# Designing a minibinder for a Macrococcus virulence factor

A tryptophan in a loop marked one end of an otherwise mostly helical site on the target, a virulence factor from Macrococcus. The starting binder, 68 residues long, laid two helices along this site.

Target sequence: MHEVCYAGSSNGGYPGIKAKEDRIQQALNDAKKAEQAFNEAYRMTKELVSFIEGSEWHGEYKESVYNMINIMASFQGDLNGAISEHVEAIDALYQSLSEYDALSITQAVRGVNV

Starting binder sequence: LLEEISFLISMLEDLIDIVKKALKEAEESGGPGDPKSEEDMKIILQKLRKKFNFLASVAESIEDDEDA

Co-folded model of the target and the binder:
């Protein structure tokens, strides 16, 4: 009930905007953690492909594992691209809200207190 | 995103089983025949297990966030 808050002075910026920024910051942190984890998993898969290519292992089992790991690498590559785009979108939203919140606090101080 | 991690974990389980089978058959048929190939298979198995454990840890972290 933000209309009750308008009857008195508020500490800091607008509470609704601050709450949305906090939730978006948490989502950004979670998305960055996921991006880092999937980047590491992808690097581990590429390293394994390279190791198998240089290894002394041969036969039908080796070819099956090699094929499956290459499929996994392709899937992980596509997934990492999508995650990076998602992280960039959340970061842009957070930056826009942070800039708006800073301006709103400044204008509220000048407009209300002046 | 948890679904994609679960898929990767399932593929890793399948890969681990295949490498285990290959190593067991090499030991049964070759005996002392090709120690470098057996060593490479053991290294591959270790790398697969390391990735499995890493993704399982990531899945637990994501499940905790989604359940909260």
């Amino acid at each position: 009930m933000h209309e009750v808050c308008y009857a008195g002075s508020s500490n800091g910026g607008y509470p609704g905007i601050k709450a949305k920024e906090d939730r978006i910051q948490q989502a950004l942190n979670d998305a960055k953690k996921a991006e880092q984890a999937f980047n590491e998993a992808y690097r581990m898969t590429k390293e394994l492909v390279s190791f198998i290519e240089g290894s002394e292992w041969h036969g039908e089992y080796k070819e099956s594992v090699y094929n499956m790991i290459n499929i996994m690498a392709s899937f992980q590559g596509d997934l990492n691209g999508a995650i990076s785009e998602h992280v960039e979108a959340i970061d842009a939203l957070y930056q826009s809200l942070s800039e708006y919140d800073a301006l709103s606090i400044t204008q509220a101080v000048r407009g209300v207190n002046v | 995103l948890l679904e994609e991690i679960s898929f990767l974990i399932s593929m890793l389980e399948d890969l681990i089983d295949i490498v285990k089978k290959a190593l067991k058959e090499a030991e049964e048929s070759g005996g002392p025949g090709d120690p470098k190939s057996e060593e490479d298979m053991k290294i591959i198995l270790q790398k697969l297990r390391k990735k499995f454990n890493f993704l399982a840890s990531v899945a637990e972290s994501i499940e905790d966030d989604e359940d909260a």

Every structure here, like every gain, loss or tie in binding, was a computational estimate rather than a measurement. Each variant was made by swapping binder residues in the reference, meaning the best design up to that point.

## Helix 1 and the target's aromatic rings

With Leu1Ile + Ile18Val + Leu55Ser swapped in, the binder ended up weaker in the prediction than the starting reference. Binder Leu1 had rested on target Phe38 and Ile83, binder Ile18 on target Tyr61 and Val65, and binder Leu55 had grazed target Ala41. The variant could not be placed reliably, so lost hydrophobic contact was only a possible cause.

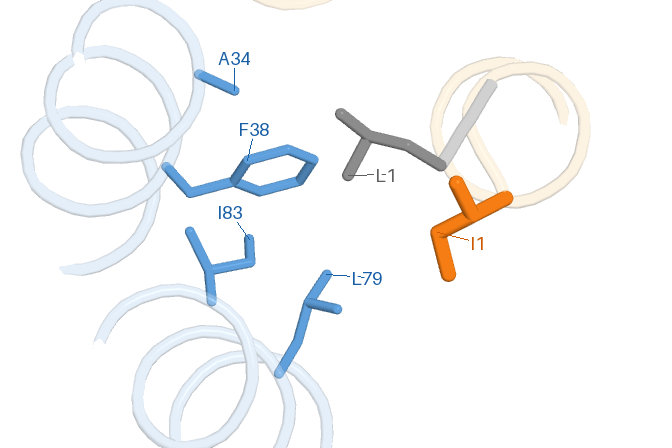
Leu1Ile overlaid on the reference pose, with the old side chain gray, the new one orange, and target Ala34, Phe38, Leu79 and Ile83 blue. Each close-up shows one of several predicted models, with close polar atoms joined by dashes; some don't hold up in repeat predictions, and the text doesn't count them.

In the Ile5Val + Met11Arg + Ala22Tyr variant, predicted recognition of the target was poorer. The original residues had met target Phe38, Met72 and the Trp57/Tyr61 pair, respectively. No dependable pose emerged, although a charge beside methionine or crowding between rings could each have been costly.

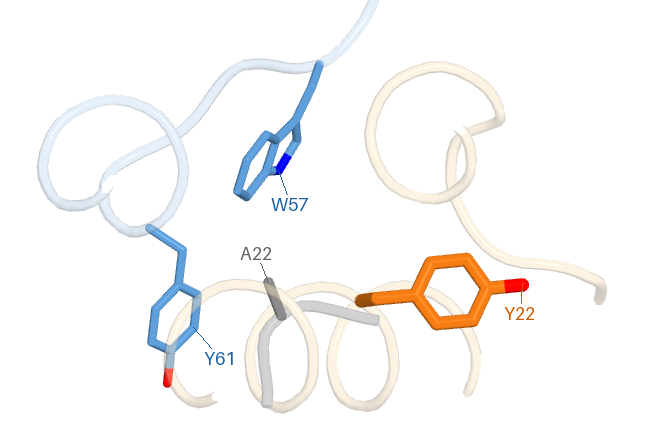
Ala22Tyr overlaid on the reference pose beside target Trp57 and Tyr61.

## The middle of the interface

Assessed for binding, Glu25Lys + Asp40Pro + Lys51Glu was predicted to hold about as strongly as the reference, which stayed. Binder positions 25 and 40 lost their hydrogen bonds to target Tyr61 and the Glu56 backbone, while binder Glu51 still bonded to target Thr45 and Gln76. New packing elsewhere, including binder Leu15 on target Met72, may have compensated.

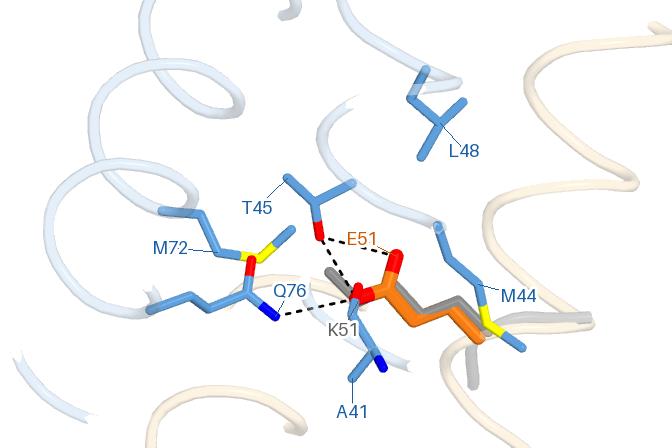
Lys51Glu among target Ala41, Met44, Thr45 and Gln76.

I'd call Leu15Met + Lys51Ile a predicted winner for binding, and it became the reference. Binder Met15 kept leucine's contacts with target Val65, Met68 and Ile69. Binder Ile51 gave up lysine's hydrogen bonds and lay against target Met44 and Thr45, while binder Met11 reached target Met68. Removing a charge from largely nonpolar surroundings may have helped, but neither swap was tested alone.

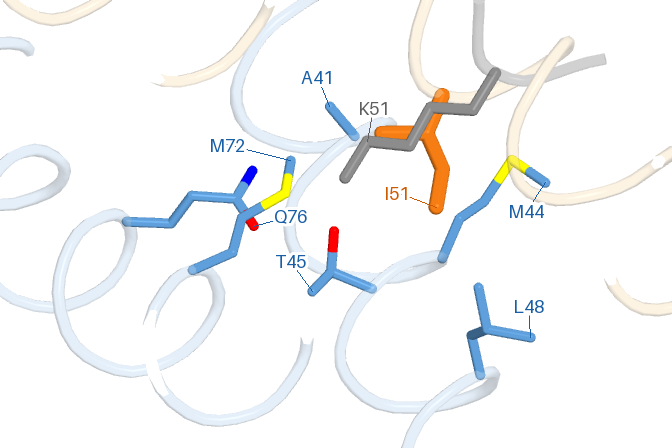
Lys51Ile among target Ala41, Met44, Thr45 and Gln76.

Swapping in Ile5Thr + Lys47Arg + Ala68Asn gave a stronger predicted binder, and all three were carried forward. Binder Arg47 spanned target Leu48 and Phe51, where lysine had reached only the leucine. Arginine's flat guanidinium group suits aromatic neighbours, one possible source of the gain. Binder Thr5 only brushed target Phe38, and binder position 68 made no lasting contact before or after.

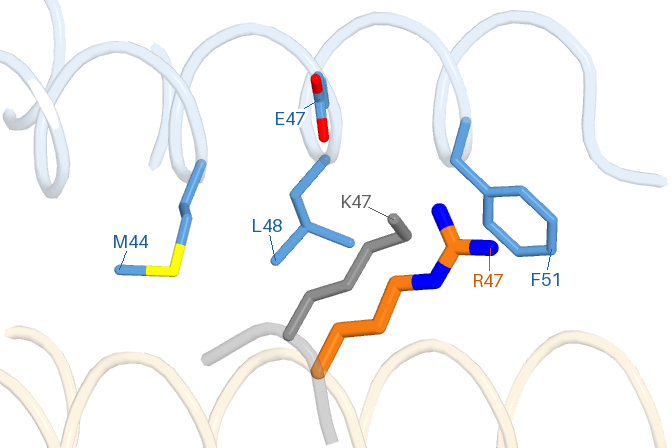
Lys47Arg beside target Met44, Glu47, Leu48 and Phe51.

In the Met15Tyr + Ala22Phe + Ile51Thr variant, modelled recognition was far poorer. The binder sat differently: its Tyr15 now hydrogen-bonded to target Thr45, its Phe22 lay on target Leu48 and Phe51, and its Thr51 had no steady partner. The new rings probably could not fit the original arrangement.

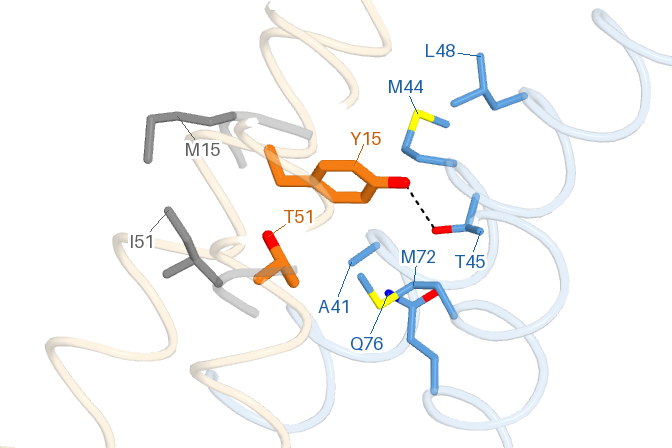
Met15Tyr + Ile51Thr near target Ala41, Met44 and Thr45, with the reference binder overlaid on the variant's pose.

When Leu8Ile + Glu38Ile + Ile62Gln was assessed, it was computed to bind more strongly and became the reference. Binder Ile8 touched target Met72, Phe75 and Gln76, just as leucine had. Binder Ile38 had no steady target contact, and binder Gln62 skimmed target Phe38. Binder Met15 added target Met72, but these small shifts did not clearly explain the gain.

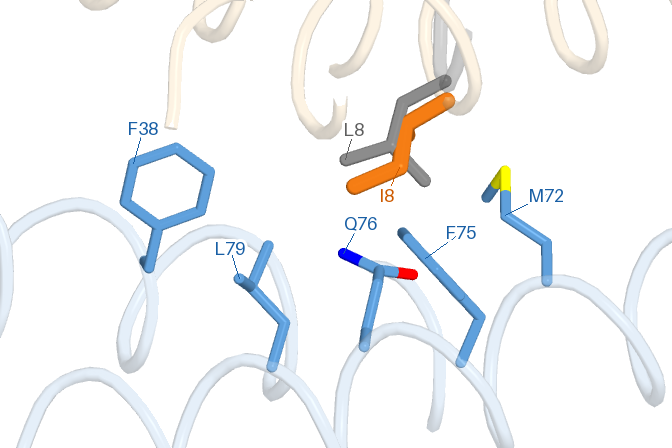
Leu8Ile among target Phe38, Met72, Phe75, Gln76 and Leu79.

I'd call Met15Phe + Ile51Val a loser for predicted binding. Binder Phe15 lost target Val65, and nearby binder Met11 lost target Met68 and Ile71, while binder Val51 still met target Met44. A rigid ring may have followed this surface less well than flexible methionine, though the smaller valine could also have contributed.

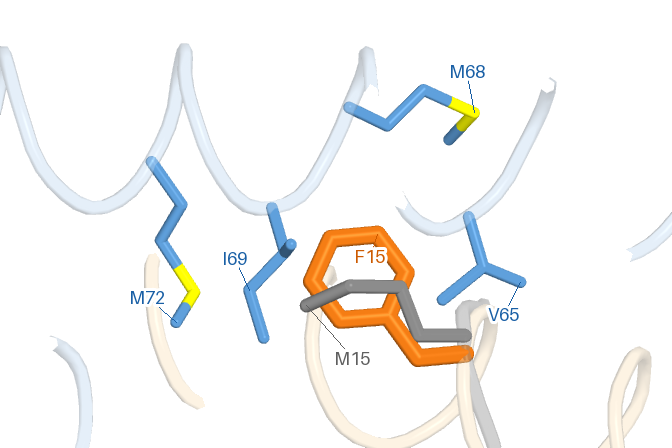
Met15Phe against target Val65, Met68, Ile69 and Met72.

With Leu1Ile + Leu48Tyr, the binder ended up far weaker by prediction. Binder Ile1 kept target Ile83 but lost target Phe38 and Leu79. Binder Tyr48 extended beyond target Leu48 to target Val65 and Ile69, and binder Met15 lost its contact with that valine. The tyrosine may have intruded on space that helix 1 already filled.

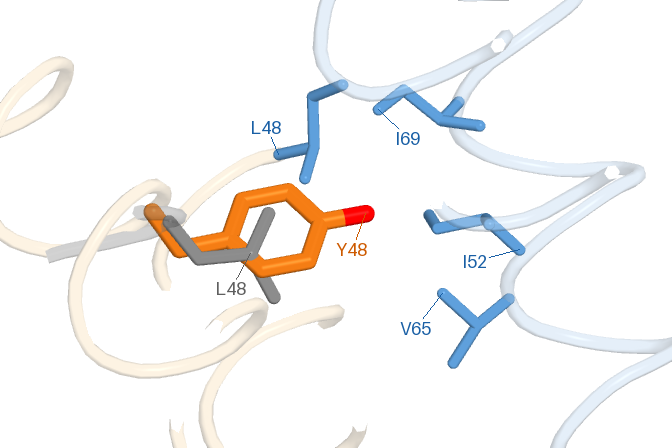
Binder Leu48Tyr facing target Leu48, Ile52, Val65 and Ile69.

## Around the target's tryptophan loop

In the Glu4Gln + Ala22Ser + Met41Gln variant, predicted recognition was essentially intact, and the reference was retained. Binder Ser22 and Gln41 preserved the earlier packing and added hydrogen bonds to target Trp57, while binder Gln4 stayed on target Phe75 and Leu79. Polar groups must shed water to bond at an interface, which may have cancelled the benefit.

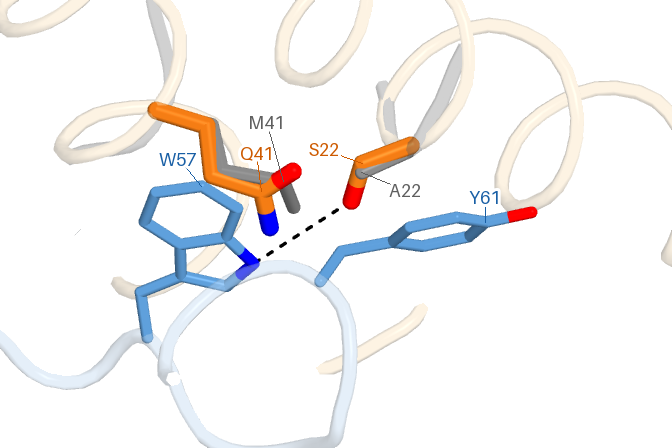
Ala22Ser + Met41Gln beside target Trp57 and Tyr61.

Binding of Ala22Leu + Lys36Arg + Arg47Leu was computed to be far weaker than that of the reference. Binder Ala22 had nestled against target Trp57 and Tyr61, binder Lys36 against target Glu56, and binder Arg47 against target Leu48 and Phe51. Without a trustworthy pose, crowding at binder position 22 and loss of arginine's reach remained conjectures.

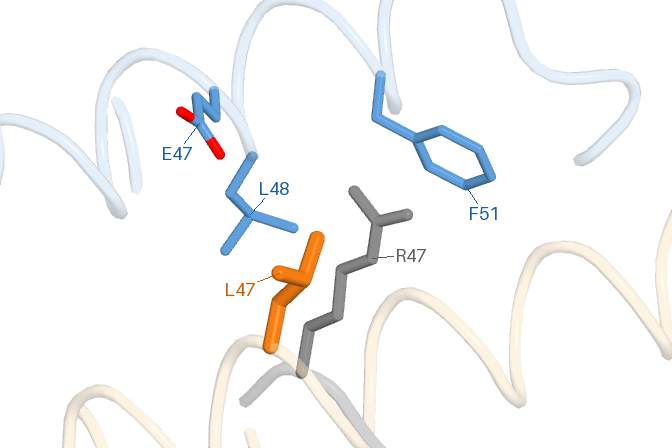
Arg47Leu beside target Glu47, Leu48 and Phe51.

I'd call Ala22Tyr + Met41Trp + Leu48Val a heavy loser for predicted binding. Binder Ala22 and Met41 had both touched target Trp57, so enlarging them together plausibly overfilled that corner. Valine also shortened the side chain facing target Leu48. The variant's placement was too uncertain to check either idea.

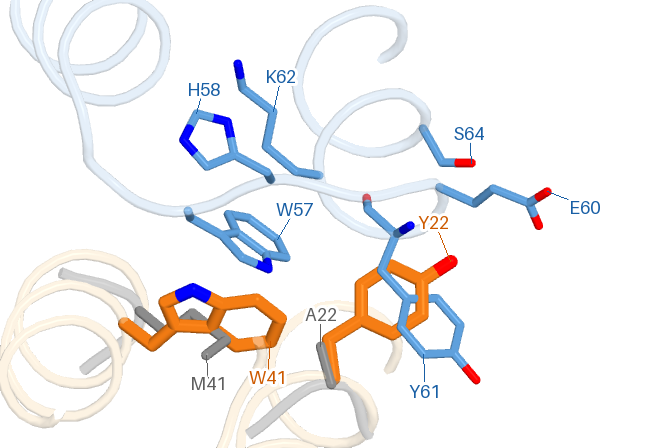
Met41Trp + Ala22Tyr overlaid on the reference pose near target Trp57, His58 and Tyr61.

## Along the target's methionine-rich helix

Swapping in Glu4Gln + Met15Tyr left a weaker predicted binder. Binder Tyr15 hydrogen-bonded to the backbone of target Met68 but lost target Val65, and binder Met11 came away from target Met68 and Ile71. Binder Gln4 kept its contacts and had already appeared in a neutral variant, so the ring was the likelier cause, echoing Met15Phe.

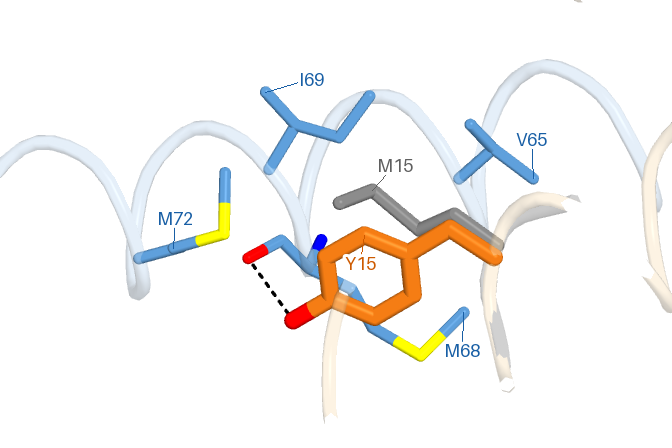
Met15Tyr against target Val65, Met68, Ile69 and Met72.

In the Ile8Leu + Leu12Phe + Asp40Tyr variant, computed recognition was much poorer. Binder Leu8 shifted from target Met72 toward target Phe38 and Leu79, binder Phe12 added target Gln76, and binder Met11 again lost target Met68 and Ile71. Binder Tyr40 reached target Trp57 but lacked aspartate's bond to the target Glu56 backbone. The added bulk seemed to disturb the fit of helix 1.

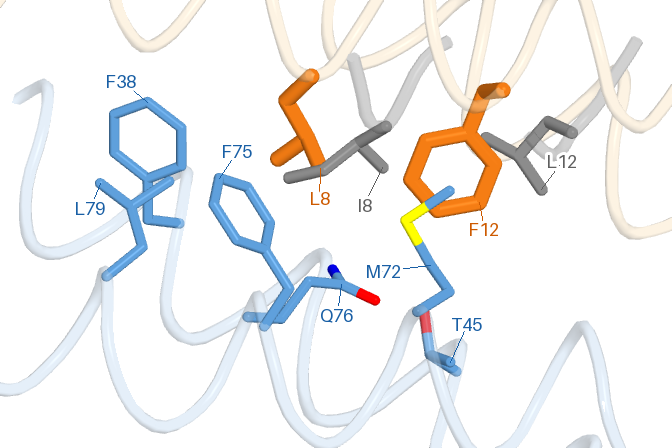
Ile8Leu + Leu12Phe among target Phe38, Met72, Phe75, Gln76 and Leu79.

## The surface beneath helix 2

Assessed against the reference, Glu4Leu + Arg47Tyr was predicted to bind far less strongly. Binder Leu4 retained target Phe75 and Leu79, whereas binder Tyr47 lay on target Glu47 and Leu48, missing target Phe51. Binder Ile8 also lost target Gln76. These changes may have mattered, but hardly explained so large a drop.

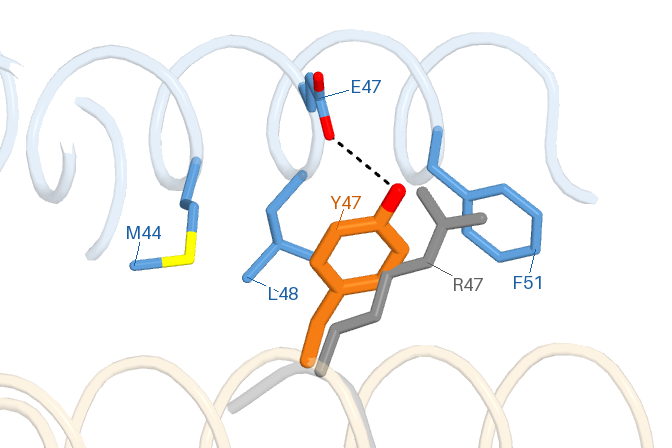
Arg47Tyr beside target Met44, Glu47, Leu48 and Phe51.

I'd call Leu12Phe + Lys21Thr + Ile44Leu a predicted loser for binding. Binder Phe12 made only glancing contacts where leucine had sat against target Met72. Binder Leu44 lost target Leu48, while binder Thr21 stayed on target Tyr61. Binder Met15 also lost target Val65 and Met72, suggesting that hydrophobic replacements needed a matching shape too.

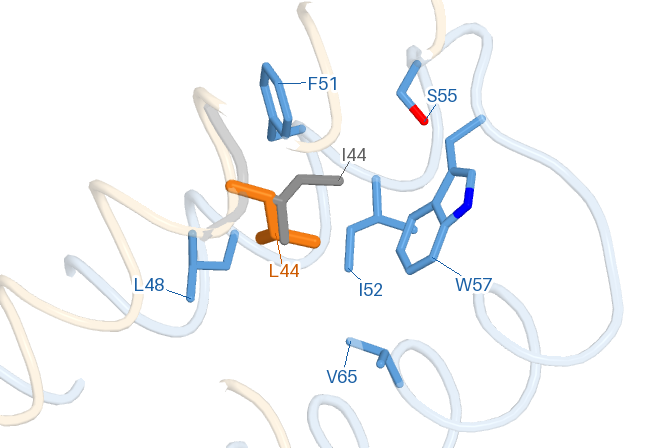
Ile44Leu among target Leu48, Phe51, Ile52 and Trp57.

With Ala22Phe + Phe54Glu swapped in, the binder was expected to be far weaker. Binder Phe22 still touched target Trp57 and Tyr61, but binder Lys21 and Glu25 lost that tyrosine, hydrogen bond included. Binder Glu54 lost target Ala41 and put a negative charge beside target Glu40. Crowding and repulsion were both plausible.

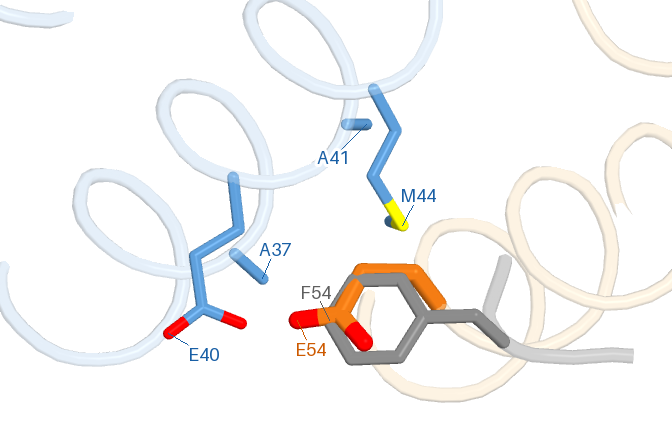
Phe54Glu beside target Ala37, Glu40, Ala41 and Met44.

## The whole interface

The best design carried Ile5Thr + Leu8Ile + Leu15Met + Glu38Ile + Lys47Arg + Lys51Ile + Ile62Gln + Ala68Asn. It was predicted to bind far better than the start, with a confidently modelled interface.

Final binder sequence: LLEETSFIISMLEDMIDIVKKALKEAEESGGPGDPKSIEDMKIILQRLRKIFNFLASVAESQEDDEDN

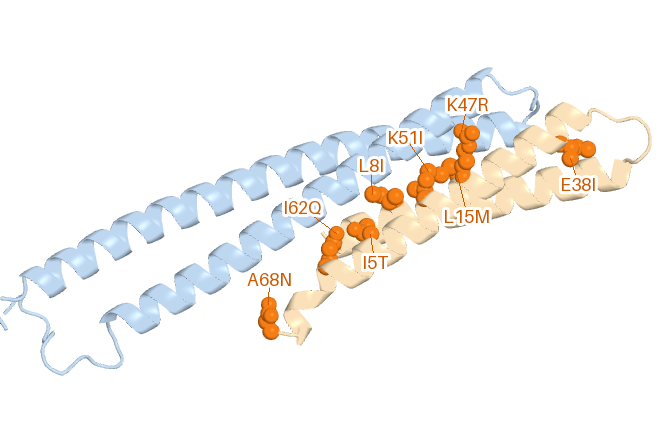
The final complex, with the target pale blue, the binder pale orange, and side chains that differ from the start as orange spheres.

On binder helix 1, the predictions favored a nonpolar stripe of Leu1, Ile8, Met11, Leu12, Met15 and Ile18, following the target helix from Ile83 back to Tyr61. Flexible methionine suited binder position 15. A small residue, alanine or serine, suited binder position 22 against target Trp57 and Tyr61.

On helix 2, they favored binder Asp40 bonding to the target loop, binder Ile44 and Leu48 providing aliphatic packing, binder Arg47 reaching target Phe51, and nonpolar binder Ile51 and Phe54 covering target Met44.

Since swaps always came in groups, these preferences were inferences. Every variant with a bulky residue at binder position 22, or a new aromatic ring at binder position 12, 15, 40, 41, 47 or 48, fared worse, and extra hydrogen bonds did not ensure a gain. Overall, the predictions favored side chains that fitted the target's nonpolar surface without displacing their neighbours.